The target was inorganic pyrophosphatase, with this sequence: MVNLWSGIPPGDDPPDVVNAVIEVISRSRDKYEYNVEWEAFVLDRVIHSSVIFPVEYGFIPQTWYDDNDPLDIMVLSYEPLEVGCIIKVRPIGALVLEDEEGEDPKILSVPLKDPRFEGVHDLKDVHPHLLREIKEFFETYKRLEPRKWVKFKAWKDEKEAKEIIKYAIKLYNKNFRTKKKDY

The starting design was a minibinder of 69 residues: DEEEEIRRKLYRMYILKRRLRYKGFGKRIAAADADRPDEAASGFESPEDRALVREYLRLKKYLREKDEQ

Structure prediction before any mutation:
Amino acid sequence: MVNLWSGIPPGDDPPDVVNAVIEVISRSRDKYEYNVEWEAFVLDRVIHSSVIFPVEYGFIPQTWYDDNDPLDIMVLSYEPLEVGCIIKVRPIGALVLEDEEGEDPKILSVPLKDPRFEGVHDLKDVHPHLLREIKEFFETYKRLEPRKWVKFKAWKDEKEAKEIIKYAIKLYNKNFRTKKKDY
Amino acid sequence: DEEEEIRRKLYRMYILKRRLRYKGFGKRIAAADADRPDEAASGFESPEDRALVREYLRLKKYLREKDEQ
């Protein structure tokens, strides 16, 4: 059994092609999270608001970010995936929010191997209302939970999203890569 | 060595953050004063919870101070 955060590479060709580990499936109120100690998915909570996730949602393995968590990723998909599946994706943008702990980027991506997404390379290729739904969801889904604030910062394009991914991979390597001594 | 110790402390802090969030303490630990871990932990009811919060906050302080050096 392999740890899905530390034992899976970030992708075959990051930042252009990355792996997404799915924690929450589209249309769910069940917010699962990967527990690195147990190497299992646990239900963190049922969302308190009467809303559902608009996208598949999880993390990119072997990444770290300034909020002391792995980098978040959203995957557009016509069919619901499964909690714990690993899917190869192409980044196309990022939703950047901010809260009291700083920036909270969420990469937006599409499946590498679904031909229905072959023409989708950047935010301009996504229906504008879907982007509005995603933004609205992340701005509001925690409003019945105690929090200080959440602010929308920006949608970032494909190039900018890839820079965030590169940063998060570098930060993981800096903080968690084990050095080996040569003899 | 120091780099491996820092790596192990980061990993431990990440594990503790997840455990505390699972117990429902996410907001409380985000608001807690890491410079005063014993005082911040004293507000938690069970001895086990106080120990976890104290350890988490001590790690957060240690790692912040190492990053500033």

Let us begin with the site. The target offered acidic side chains such as E33, E37, D44, D69 and E101, and nonpolar surfaces at W5, V36, W38, V42, W64 and P70. One loop carried the basic pair R147 and K148, while a helix bearing N175 and F176 ran into another loop at R177 and T178.

Every structure and outcome here came from computation, and none was measured in an experiment. Each candidate made one substitution in the template, meaning the best design so far, and was compared with it. The first template was the starting design, which could not be placed on the target with confidence.

## Candidate 1: R7W

R7W, in the binder's first helix, weakened predicted binding to the target. A flexible, positive side chain gave way to a bulky aromatic one. Neither version had a reliable position on the target, so the contacts could not explain the loss. The starting design remained the template.

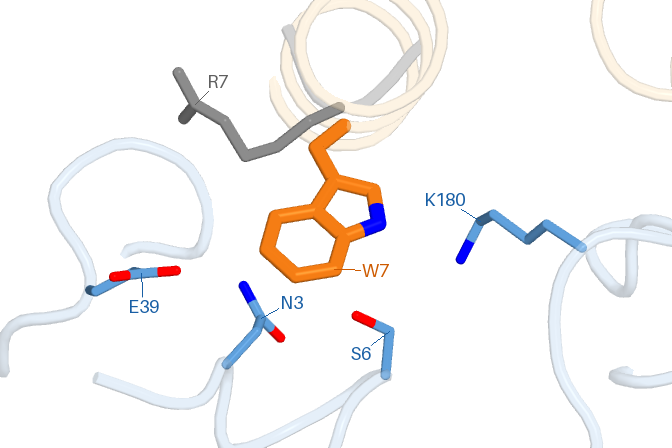
R7W, with the old binder laid onto the new pose, the old side chain in gray, the new one in orange, and target residues N3, S6, E39 and K180 in blue. Throughout, dashed lines are the polar contacts of just the one model drawn; the text goes by what most predictions agree on, which may be fewer bonds.

## Candidate 2: Y11M

With Y11M, the modelled complex stayed about as strong as before. Methionine kept this first-helix position hydrophobic while giving up the ring and its hydroxyl. The binder's placement was uncertain with either residue, so the tie said little about what the ring could do, and the substitution was not kept.

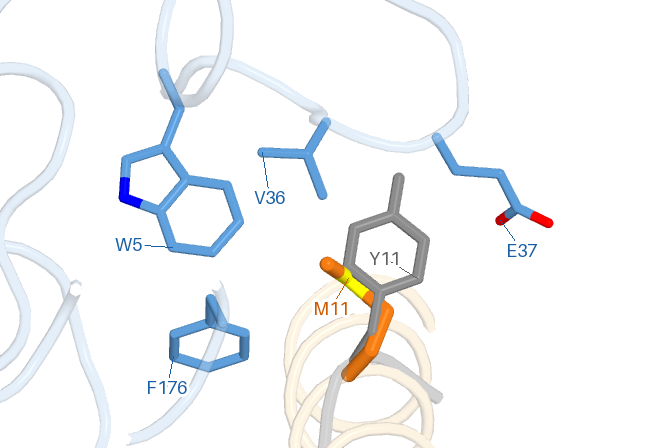
Binder substitution Y11M with target residues W5, V36, E37 and F176.

## Candidate 3: Y22F

Following Y22F, the complex was predicted to be about equally stable. This removed only a hydroxyl from an aromatic ring further along the first helix. Again there was no trustworthy interface to inspect, before or after, and the template kept its tyrosine.

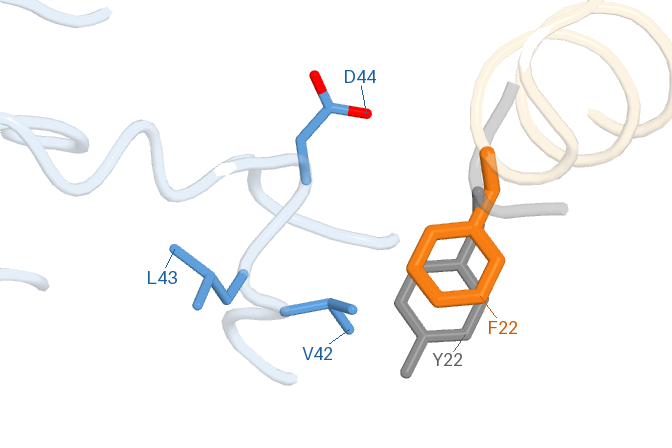
Binder substitution Y22F with target residues V42, L43 and D44.

## Candidate 4: K17H

Under K17H, computed binding to the target was worse. Histidine is shorter than lysine and mostly uncharged, so this first-helix position lost both reach and charge. Either might have mattered, but without a settled pose I could not tie the result to a contact. Lysine stayed.

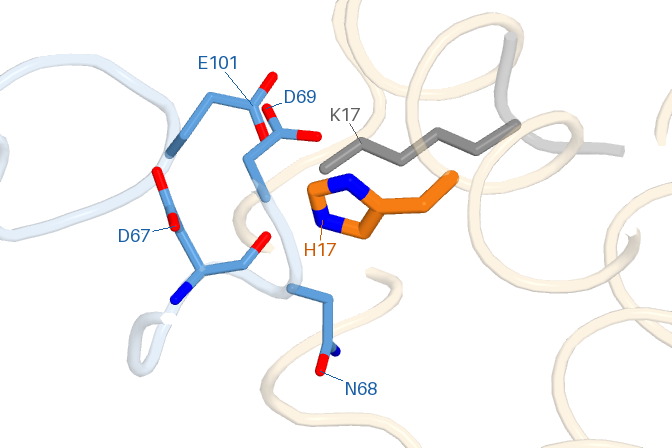
Binder substitution K17H with target residues D67, N68, D69 and E101.

## Candidate 5: R21D

The binder carrying R21D roughly matched the template in predicted binding. The template's arginine, in the first helix, had no dependable contacts to compare, but the aspartate could be located, and it lay close to target E33. That put negative charges together, which is normally unfavorable, although it brought no clear penalty against so poorly defined a template. The substitution was set aside.

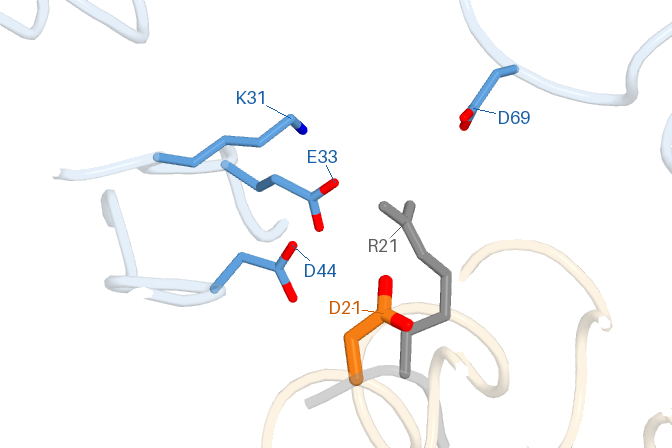
Binder substitution R21D with target residues K31, E33, D44 and D69.

## Candidate 6: K17N

K17N in the binder weakened modelled binding to the target. Once more, neither design docked convincingly. Notice, though, that asparagine shared histidine's shorter reach and lack of a full positive charge. A reasonable inference was that binder position 17 preferred a long, basic side chain, and the template retained it.

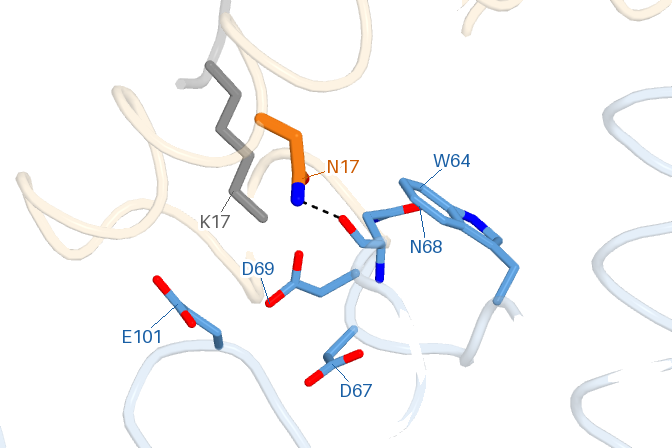
Binder substitution K17N with target residues W64, D67, N68, D69 and E101.

## Candidate 7: R7D

Owing to R7D, the predicted complex weakened. This shortened the side chain and reversed its charge, and the pose remained too uncertain to supply an explanation. Both a large aromatic residue and a small acidic one had now fared worse at binder position 7, suggesting that something about arginine itself was useful. The template was unchanged.

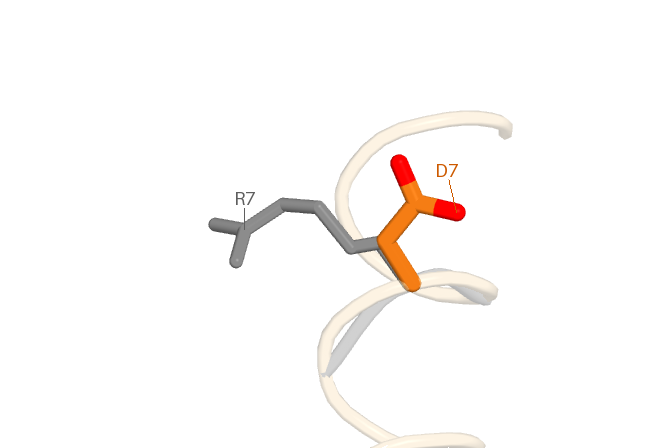
R7D, with the old binder laid onto the new pose and no target residue near enough to be drawn.

## Candidate 8: E3W

Following E3W, the complex was computed to be less stable. Glutamate near the start of a helix often helps stabilize it, and a tryptophan there may have left a large nonpolar surface exposed. That was only a possibility, since neither binder had a credible set of contacts. The starting design was still the template.

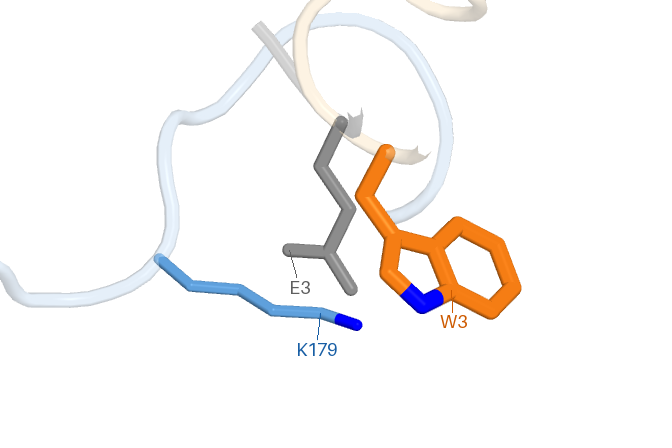
Binder substitution E3W with target residue K179.

## Candidate 9: K27S

Under K27S, predicted binding to the target was far better. Where the template had no reliable placement, this candidate took up a defined position, with S27 in its second helix resting against target R147 and K148.

Why might so small a residue have helped? Both of those neighbors were positively charged. A lysine in the same spot would probably have crowded and repelled them, whereas a short, neutral serine could sit close to the loop. K27S was carried forward in the new template.

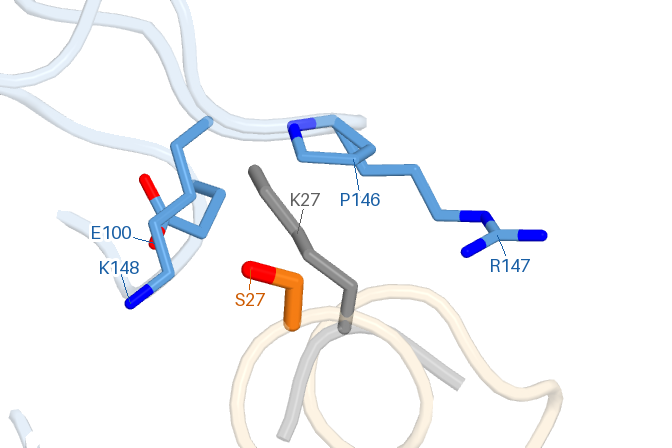
Binder substitution K27S with target residues E100, P146, R147 and K148.

## Candidate 10: Y22F

The binder carrying Y22F, this time alongside S27, underperformed the template in modelled binding. Phenylalanine lay against target W38 and V42, just as tyrosine had. Elsewhere, binder R7 lost its packing against target T178, and binder R21 was no longer near the like charge of target K31.

Those mixed changes did not clearly explain why the hydroxyl mattered. Still, the same substitution had looked neutral in the starting design, so a tie obtained without a defined pose was a poor guide to what the position tolerated. Y22 stayed.

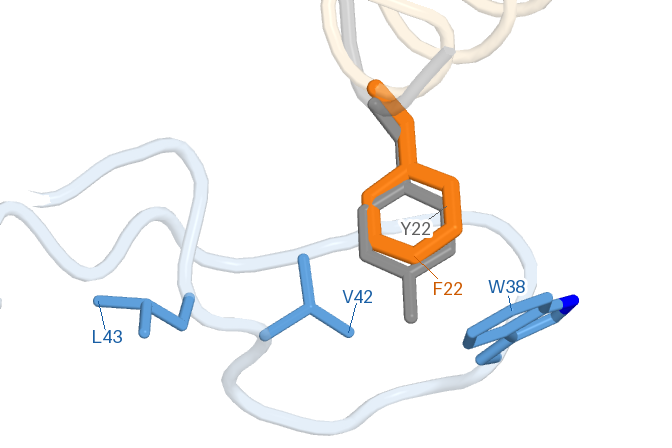
Binder substitution Y22F with target residues W38, V42 and L43.

## Candidate 11: R28E

R28E, in the binder's second helix, left predicted binding about as it was. The arginine had packed against target R147 despite their shared positive charge, so you might have expected a glutamate to help. But the glutamate only grazed R147 and formed no salt bridge. Relief from repulsion may have been offset by the loss of packing, and the template kept R28.

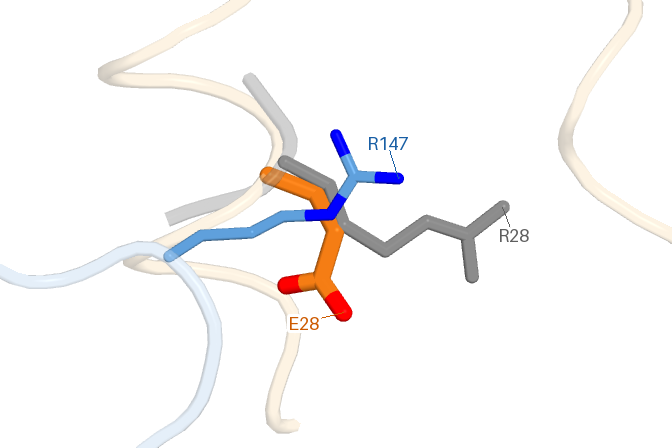
Binder substitution R28E with target residue R147.

## Candidate 12: L10R

Owing to L10R, the modelled complex strengthened. Leucine, in the first helix, had leaned on target N175 and F176, and arginine leaned on the same residues, so the contacts alone did not account for the gain. Plausibly, arginine's hydrocarbon stem preserved the packing against F176 while its polar tip better suited N175 and the surrounding water. L10R joined K27S in the template.

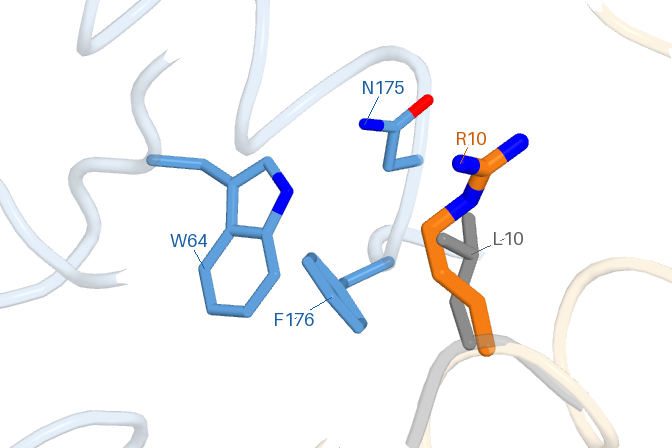
Binder substitution L10R with target residues W64, N175 and F176.

## Candidate 13: R7L

Following R7L, the complex was predicted to be far less stable. The arginine had packed against target F176 and made a hydrogen bond to the backbone of target R177. Leucine kept contact with F176 and also touched target T178 and Y183, but its side chain could not make that bond.

The changes spread along the first helix. Binder R10 gained a hydrogen bond to target N175, and binder Y11 met target F176. Further on, binder M13 lost contact with target N68, binder R21 lost its salt bridge to target D44, and binder Y22 came away from target W38. I inferred that arginine's backbone bond helped hold the helix in position, which also fitted the earlier losses with tryptophan and aspartate. R7 was retained.

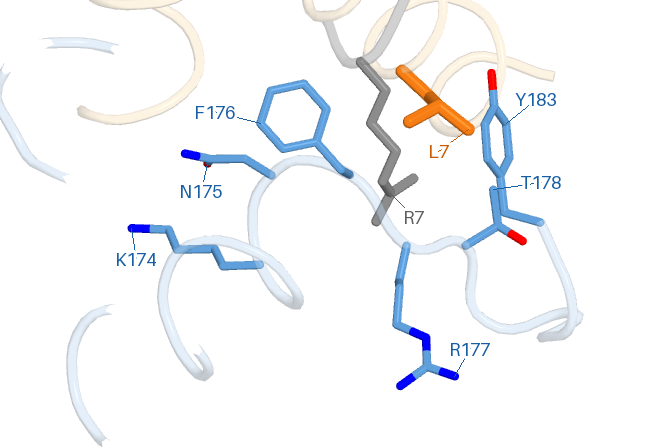
Binder substitution R7L with target residues K174, N175, F176, R177, T178 and Y183.

## Candidate 14: R18Q

Under R18Q, computed binding to the target was better. The arginine, in the first helix, had packed against target E33 and formed salt bridges with E33 and D69. Glutamine gave these up and instead made hydrogen bonds to the target's backbone at Y34 and V36.

Now consider the neighbors. Binder R21 exchanged its salt bridge with target D44 for one with D69, and was no longer close to the positive target residues K31 and R45. Binder R10 also gained a hydrogen bond to target N175. The arginines at 18 and 21 may have been competing for one acidic patch, so that a neutral amide with partners of its own left R21 better placed. R18Q was carried forward.

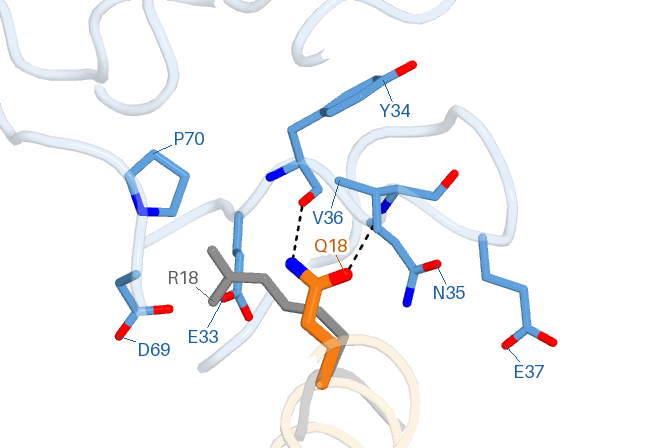
Binder substitution R18Q with target residues E33, Y34, N35, V36, E37, D69 and P70.

## Candidate 15: R21P

The binder carrying R21P fell far short of the template in predicted binding. The arginine had formed salt bridges with target E33 and D69, whereas proline made no consistent contact with the target. Proline also lacks the backbone hydrogen that a helix relies on, so it may have distorted the first helix. This candidate could not separate that effect from the lost charge pairing, and R21 stayed.

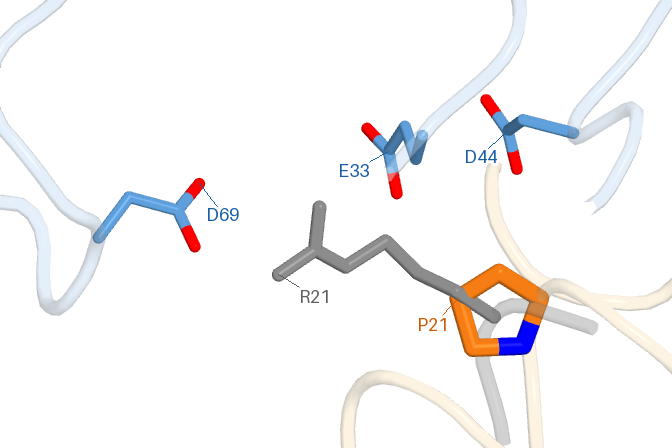
Binder substitution R21P with target residues E33, D44 and D69.

## What the target wanted

The best design overall carried K27S, L10R and R18Q. It had a confidently modelled interface and was predicted to bind far better than the starting design.

Its sequence was: DEEEEIRRKRYRMYILKQRLRYKGFGSRIAAADADRPDEAASGFESPEDRALVREYLRLKKYLREKDEQ

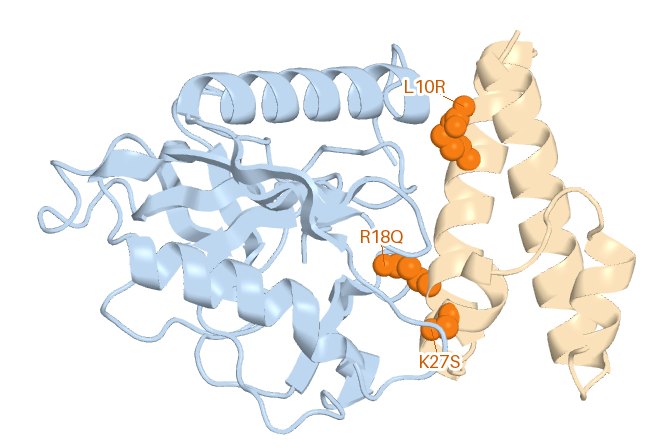
The whole final complex, with the target in pale blue, the binder in pale orange, and the side chains that differ from the start as orange spheres.

The binder's first helix carried most of the interface. Near its start, the predictions favored arginines at 7 and 10, which packed against target N175 and F176 and made hydrogen bonds to the R177 backbone and to N175, respectively. Opposite the acidic region, they favored long, basic side chains: binder K17 paired with target D69 and E101, and binder R21 with target E33 and D69. Between them, at 18, they preferred a neutral glutamine that bonded to the target's backbone. At 22 they preferred tyrosine, against target W38 and V42.

In the second helix, the predictions favored a small, neutral serine at 27, which in the final model packed against target R147 and made a hydrogen bond to K148. Binder position 28 tolerated either charge. Binder Y11, M13, Y14, I15 and A30 added packing, and R19 paired with target E37, but none of these was varied in a well-defined complex.

The predictions argued against lysine at binder position 27, facing the target's basic loop, as well as shorter, neutral residues at 17, proline at 21 and phenylalanine at 22. They also disfavored every replacement tried for R7, even the leucine that packed against more of the target.